# Editing an antibody Fv against a Phaeodactylibacter sorting-domain protein

The antibody Fv covers a patch of β-strands and a short connecting loop on a secretion system C-terminal sorting domain-containing protein from Phaeodactylibacter. This surface offers hydrophobic side chains, acidic groups and exposed backbone. All structures and binding effects are computed by a model, not measured.

Target sequence: MKTLLLFVTILGLAATANPYASNHLQSEETLGGSITVENVVVLLTTTNDPSENILTIEVYDGAMVVMSFTGCGASVCRNNISLLANGTYSVVVTTDAGSFSGGITK

Starting Fv: VH: EVQLVQSGAEVKKPGSSVKVSCKASGGIFSSFILSWVRQAPGQGLEWMGVIAPIIDAPNYAQKFQGRVTITADESTSTAYMELSSLRSEDTAVYYCARVLPSSNALLSWGQGTLVTVSS VL: NFMLTQPHSVSESPGKTVTISCTRSSGSIGSSYVQWYQQRPGSAPTTVIYENSKRPSGVPDRFSGSIDSSSNSASLTISGLKTEDEADYYCQSVDYSHRQYVFGGGTKLTVL

The two are predicted to dock like this:
Amino acid sequence: MKTLLLFVTILGLAATANPYASNHLQSEETLGGSITVENVVVLLTTTNDPSENILTIEVYDGAMVVMSFTGCGASVCRNNISLLANGTYSVVVTTDAGSFSGGITK
Amino acid sequence: EVQLVQSGAEVKKPGSSVKVSCKASGGIFSSFILSWVRQAPGQGLEWMGVIAPIIDAPNYAQKFQGRVTITADESTSTAYMELSSLRSEDTAVYYCARVLPSSNALLSWGQGTLVTVSS
Amino acid sequence: NFMLTQPHSVSESPGKTVTISCTRSSGSIGSSYVQWYQQRPGSAPTTVIYENSKRPSGVPDRFSGSIDSSSNSASLTISGLKTEDEADYYCQSVDYSHRQYVFGGGTKLTVL
Repeated sequence: MKTLLLFVTILGLAATANPYASNHLQSEETLGGSITVENVVVLLTTTNDPSENILTIEVYDGAMVVMSFTGCGASVCRNNISLLANGTYSVVVTTDAGSFSGGITK
Repeated sequence: EVQLVQSGAEVKKPGSSVKVSCKASGGIFSSFILSWVRQAPGQGLEWMGVIAPIIDAPNYAQKFQGRVTITADESTSTAYMELSSLRSEDTAVYYCARVLPSSNALLSWGQGTLVTVSS
Repeated sequence: NFMLTQPHSVSESPGKTVTISCTRSSGSIGSSYVQWYQQRPGSAPTTVIYENSKRPSGVPDRFSGSIDSSSNSASLTISGLKTEDEADYYCQSVDYSHRQYVFGGGTKLTVL
């Protein structure tokens, strides 16, 4: 049961840094970040910890991956989602320290 | 190395239900995507559905909508497929498989579970 | 929903080359990846090609995959046929608009 739902906002305000510090134990740690749709066609993903690097980004329609991105290797990634059909999706971001997820509407 | 181990063969009567388990090891279960495929004797592969445990939102094949339920239990690293209102044509080997997210390829397959539906 | 059509059976002699086709009924073959599975009698399927043309580790390079937009099809080519290649072969793709995995009907390869 995953509890973290992030809704995409139009405002590009930086997510406030949360107290989920990088020194938490691995076993139950949920890494935080933000998932935003910019300019309708750009998927912006960030980690709250600038030293935490994004490895994969998967866009889900239900349990089905409809887009995936690799090769970012940074705390901030921008990926082209212009070919993604309009709708509501779940996004799972996997980092070198864990994963986080949230919802988007395109 | 990902390994998928399924529950043993079952014999069922028409009108009953069967629940097949698929225990995953060799990775982080919440990151797995697991698909279910069956094969009736002498027939081809038939997709049944898929679940991503981190999302907990299955997709079902249109043919099985209303009869199939796919679930995952993170605490035991086990996925389940339950098929209800069984008929003789549901006699098949049932497979679970791990999905590669970039392409939805089925790269790791369980050993299969024979379900026989007979009166 | 689209369908994937394969020949029911193909046969060829050891050492020769065989090609198994997988034709998509509607929409472009290139709009989603095509996978190929090998299934020997009594065994679970194994993946021989994913993402149109990639081989998993351990699959010999005599197995190759391709797609052809003009015939709207994918092909599995097995060169240097061995008796161990005798198996059923399935192609698979995804219909993203209907959230469905789609399998071809399967091809029985006989090595004479």

Numbering is sequential along each chain. H: and L: mark the heavy and light chains, and target residues have no prefix. Initially, the heavy chain covers Tyr60, Val92 and the Gly62–Ala63 loop and reaches Glu58 and Val65, while CDR-L3 meets Asp61, Met64 and Val66.

## Round 1

H:N59D and H:N104L replace two asparagines. H:Asn59 rests on Gly62 and hydrogen-bonds to the backbone of Ala63 and Met64, while H:Asn104 bonds to that of Val65.

Predicted affinity decreases, and the starting design stays. No reliable pose emerges, but neither new side chain can donate a hydrogen bond, which may matter against exposed backbone.

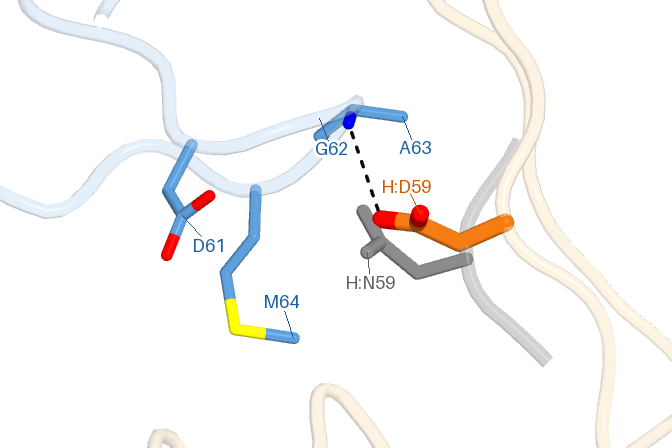
H:N59D near Gly62, Ala63 and Met64, with the old side chain gray, the new one orange and target residues blue. Here and below, any dashes link polar atoms that lie close in one sampled model; the text follows the consensus of the predictions, so the two can differ.

## Round 2

L:R99H replaces a CDR-L3 arginine that forms a salt bridge with Asp61 and lies against Met64.

The edit lowers predicted affinity and is dropped. The pose is uncertain, but histidine, shorter and mostly neutral, probably cannot maintain the charge pair.

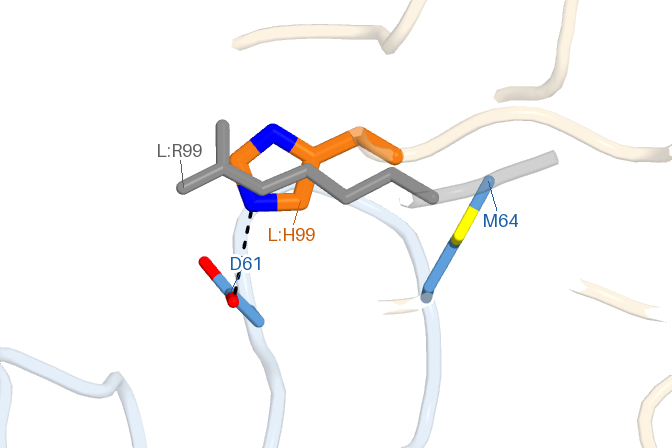
L:R99H beside Asp61 and Met64.

## Round 3

H:I33N alters a CDR-H1 contact with Tyr60, and H:P101R replaces a CDR-H3 proline resting on Glu58 and Val65.

Predicted affinity increases greatly, and both edits enter the running best. In a shifted pose, H:Asn33 hydrogen-bonds to the Ala63 backbone. H:Arg101 forms a salt bridge with Glu58, hydrogen-bonds to Tyr60 and lies against Tyr60 and Val65. These gains appear to outweigh lost backbone bonds from H:Ala57 and H:Asn104, though neither edit can be credited alone.

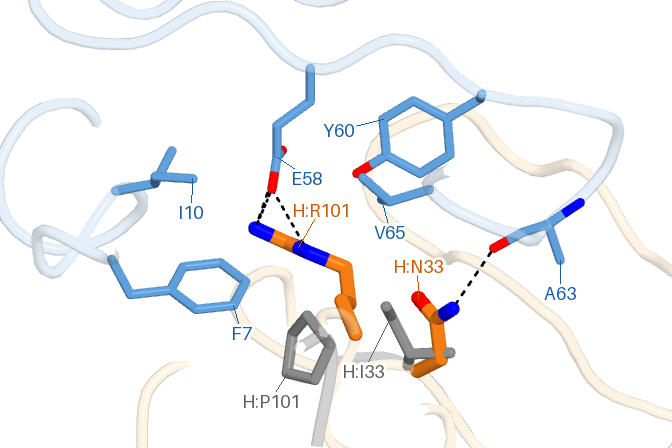
H:P101R and H:I33N near Glu58, Tyr60, Ala63 and Val65, with the old binder laid onto the new pose.

## Round 4

H:S31R lengthens a CDR-H1 residue that has no stable target contact.

Predicted affinity decreases, so serine stays. Arginine finds no steady partner either. The pose shifts, and H:Ile54 and H:Arg101 lose their packing against Tyr60, perhaps costing more than is gained at Glu58 and Val66.

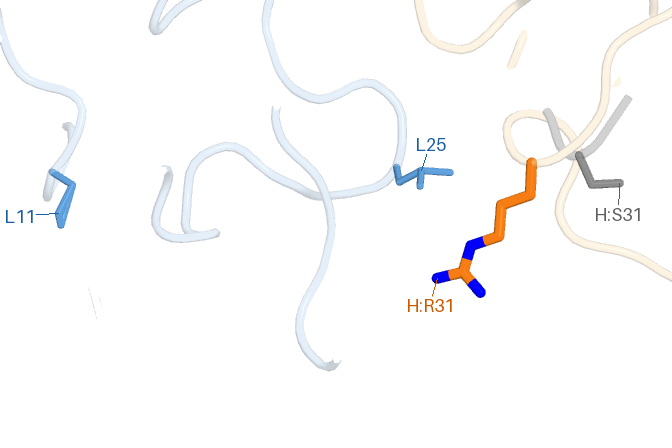
H:S31R with Leu11 and Leu25.

## Round 5

H:N59H replaces the asparagine lying against the Gly62–Ala63 loop and bonded to its backbone. H:S102T alters a CDR-H3 contact with Leu5.

A large decrease in predicted affinity rules out the pair, and no dependable pose is found. Histidine may fit the loop poorly, although the threonine could also contribute.

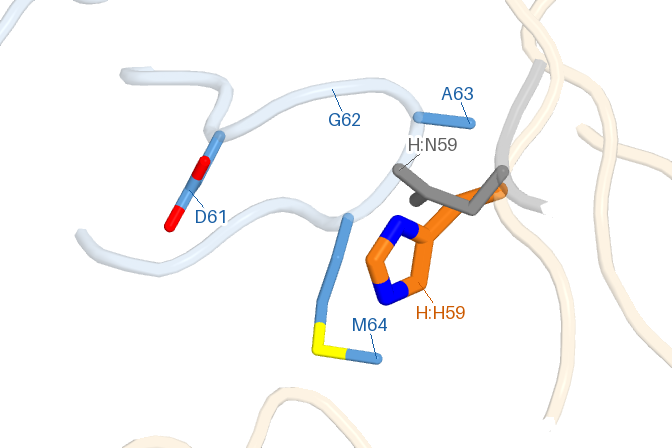
H:N59H beside Gly62, Ala63 and Met64.

## Round 6

H:I28T changes a CDR-H1 residue without a steady contact, while H:R101P removes the arginine engaging Glu58, Tyr60 and Val65.

Predicted affinity decreases, and neither edit is kept. Proline still touches Glu58 but offers no charge or hydrogen-bond donor. That plausibly explains the loss, despite new hydrogen bonds elsewhere in the shifted pose.

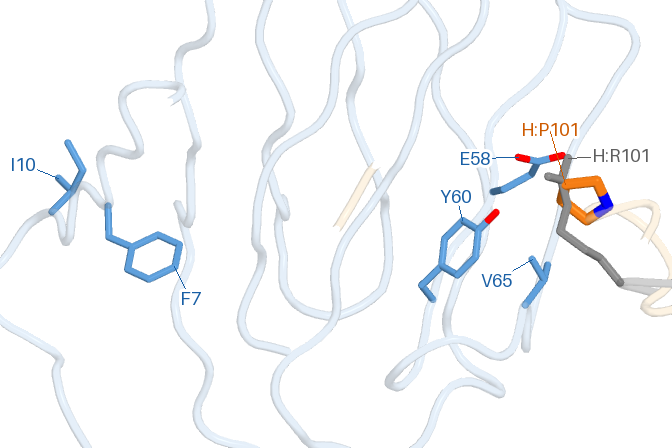
H:R101P near Glu58, Tyr60 and Val65.

## Round 7

H:S31F puts an aromatic ring in place of the serine, which has no lasting target contact.

Predicted affinity falls, leaving the running best unchanged. The ring gains no stable contact. As in round 4, the pose moves and packing on Tyr60 is lost, suggesting an indirect cost of bulk in this background.

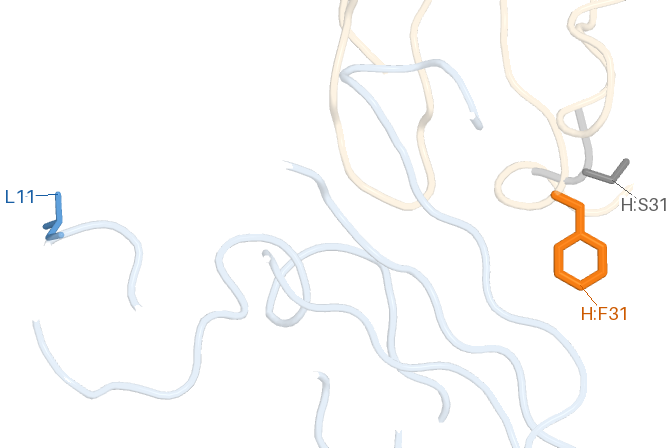
H:S31F with Leu11.

## Round 8

H:N33V removes the amide bonded to the Ala63 backbone, and L:Q100E adds charge to a residue that only grazes Met64.

The pair decreases predicted affinity and is discarded. H:Val33 packs against Tyr60, while L:Glu100 remains marginal. The pose shifts and H:Arg101 loses its hold on Tyr60, which added CDR-H2 contacts apparently fail to offset.

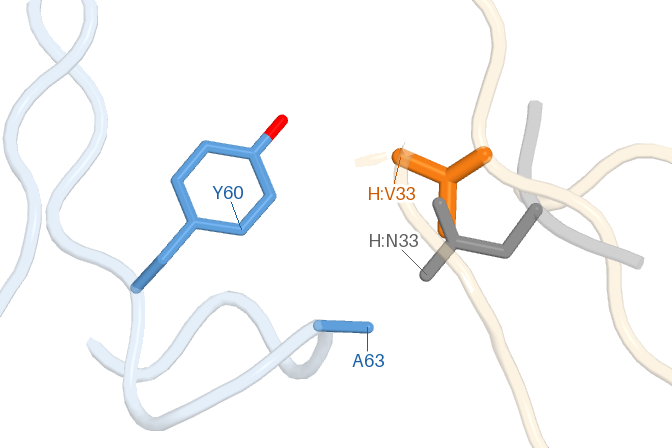
H:N33V near Tyr60 and Ala63.

## Round 9

H:S31R is now paired with H:P58T in CDR-H2. The serine has no steady contact, and the proline just brushes Ala63.

Predicted affinity increases, and both edits are carried forward. Neither new residue gains a firm contact, but the pose shifts so that H:Trp47 and H:Val50 meet Met64. H:Asn33 leaves Ala63 and replaces H:Arg101 as the hydrogen-bond partner of Tyr60. Since H:S31R alone is unfavorable, the gain points to H:P58T, at least in this pairing. Removing proline may let CDR-H2 settle differently.

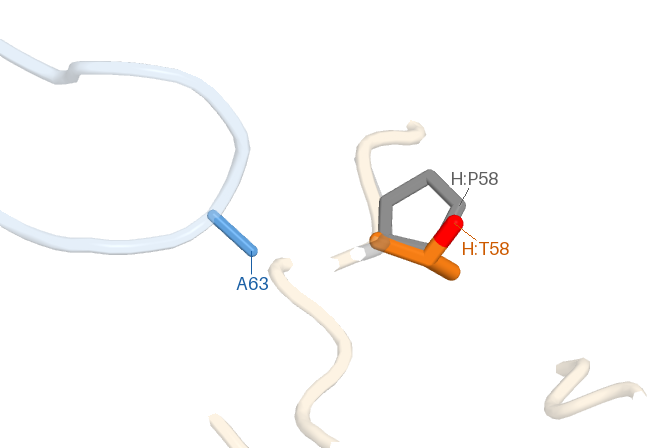
H:P58T beside Ala63.

## Round 10

H:A52V enlarges an alanine set against Tyr60 and Ala63. H:N104R replaces an asparagine that now touches Met64 and bonds to the Val65 backbone.

Predicted affinity decreases sharply, so the running best stands. Without a reliable pose the cause is uncertain: valine may crowd the loop, or arginine may disrupt the backbone bond.

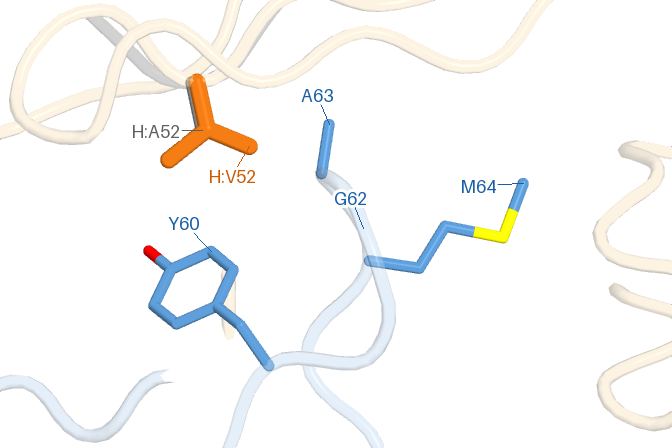
H:A52V near Tyr60 and Ala63, with the variant laid onto the earlier design's pose.

## Round 11

H:I54L reshapes a contact with Val92, and H:R101Q neutralizes the arginine paired with Glu58.

Predicted affinity is essentially unchanged, and the edits are not adopted. H:Leu54 still meets Val92, and H:Gln101 lies against Glu58 and Val65. A long polar side chain may therefore suffice without the salt bridge, unless leucine masks a loss.

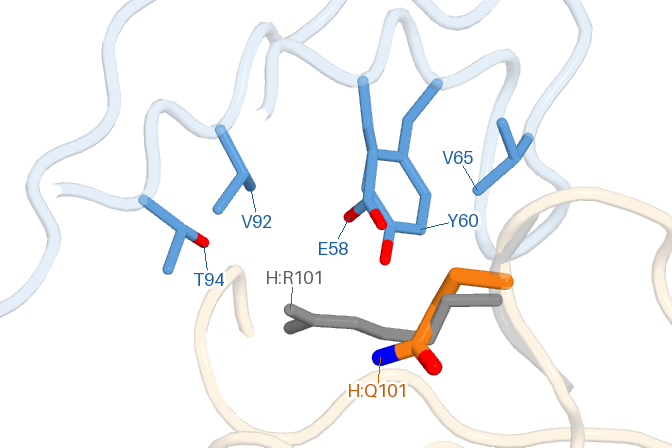
H:R101Q near Glu58, Tyr60 and Val65.

## Round 12

H:F32L trims a CDR-H1 phenylalanine that makes no steady target contact.

This single edit increases predicted affinity and joins the running best. Leucine has no stable contact either, so the contacts do not explain the gain. An effect on loop shape is possible.

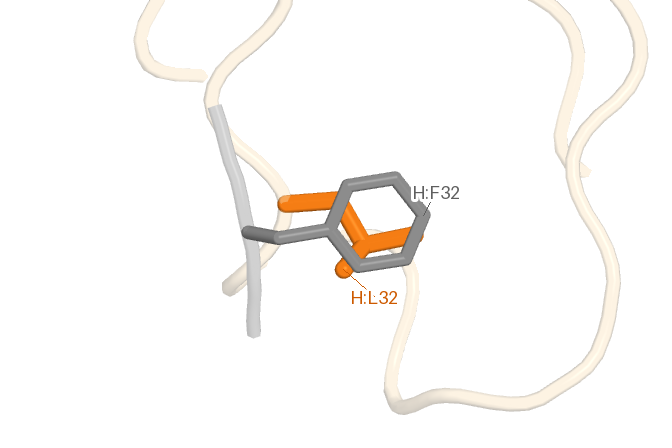
H:F32L, with no target residue close enough to draw.

## Round 13

H:N33T replaces the asparagine bonded to Tyr60, and L:Y101A removes a ring lying against Met64.

Predicted affinity decreases, and both edits are dropped. H:Thr33 only skims Tyr60 and Ala63, L:Ala101 hardly reaches Met64, and L:Arg99 also loses its packing there. The missing asparagine bond and the thinner cover over Met64 could each contribute.

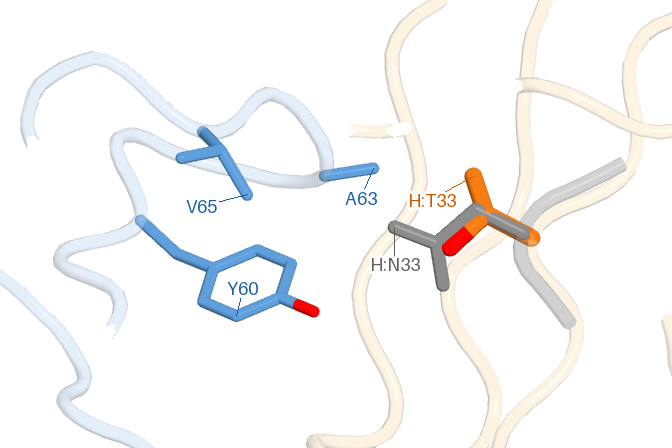
H:N33T near Tyr60 and Ala63.

## Round 14

H:R31K changes an arginine that grazes Thr94, Gly98 and Ser99. H:N59R replaces the asparagine fitted against Gly62 and bonded to the Ala63 backbone.

Predicted affinity drops steeply, and the running best is retained. H:Lys31 brushes Ser99, H:Arg59 scarcely touches Asp61 and Ala63, and H:Val50 leaves Met64. Losing the asparagine's grip on the loop is the likelier cause, though it is not isolated.

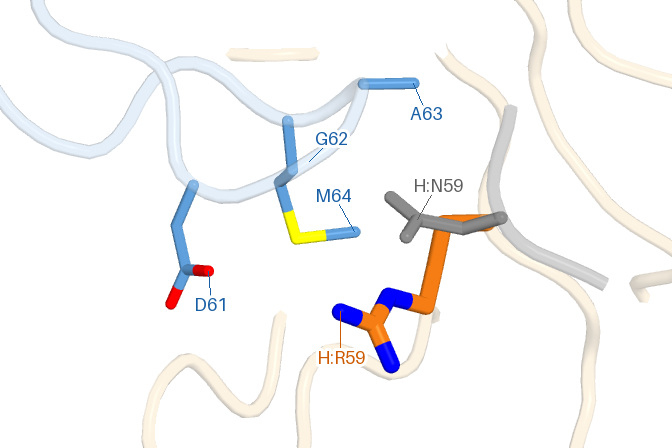
H:N59R beside Asp61, Gly62 and Ala63.

## Round 15

H:T58M changes a residue in glancing contact with Ala63, and L:Y96F removes the hydroxyl from a ring resting on Val66.

Predicted affinity holds about level, and neither edit is kept. Both contacts persist, and H:Asn59 additionally meets Met64. The hydroxyl appears dispensable, and tolerance of methionine fits the idea that losing proline matters more than gaining threonine.

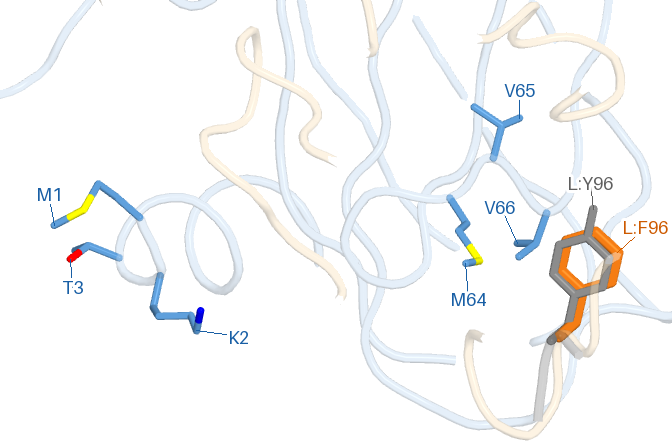
L:Y96F near Met64, Val65 and Val66.

## The final design and what the target favors

The overall best is the design from round 12, carrying H:S31R, H:F32L, H:I33N, H:P58T and H:P101R. Its predicted affinity is far above that of the start, and its interface is modelled with confidence.

Final Fv: VH: EVQLVQSGAEVKKPGSSVKVSCKASGGIFSRLNLSWVRQAPGQGLEWMGVIAPIIDATNYAQKFQGRVTITADESTSTAYMELSSLRSEDTAVYYCARVLRSSNALLSWGQGTLVTVSS VL: NFMLTQPHSVSESPGKTVTISCTRSSGSIGSSYVQWYQQRPGSAPTTVIYENSKRPSGVPDRFSGSIDSSSNSASLTISGLKTEDEADYYCQSVDYSHRQYVFGGGTKLTVL

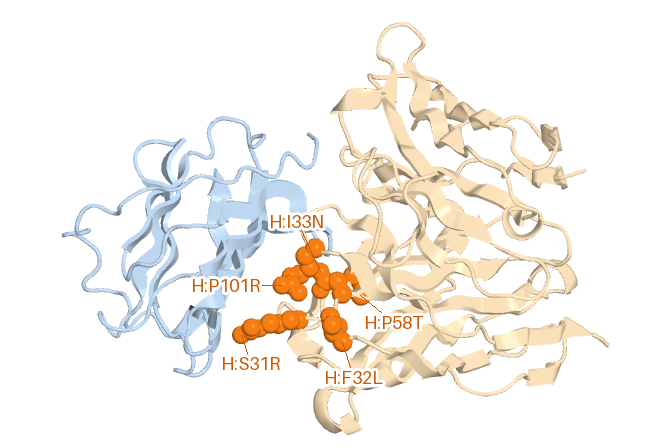
The final complex, with the target pale blue, the binder pale orange and side chains that differ from the start as orange spheres.

The predictions favor compact amides at the center: H:Asn33 for Tyr60, and H:Asn59 and H:Asn104 for the backbone of Ala63 and Val65. They favor L:Arg99 opposite Asp61 and a long polar residue, arginine or apparently glutamine, at H:101 opposite Glu58.

Hydrophobic contacts complete the modelled interface. H:Trp47, H:Val50, L:Val94 and L:Tyr101 surround Met64, and an aromatic ring at L:96 covers Val66. Aliphatic residues at H:54 and H:55 meet Val92, Tyr60 and Ser90, while small H:Ala52 and H:Ala57 sit against the loop. At the margins, the predictions prefer leucine at H:32 and a residue other than proline at H:58.

They disfavor replacing the three asparagines, enlarging H:Ala52, stripping the cover from Met64, or adding bulk at H:31 on its own. Much of this evidence comes from paired edits, so preferences at individual positions remain inferences.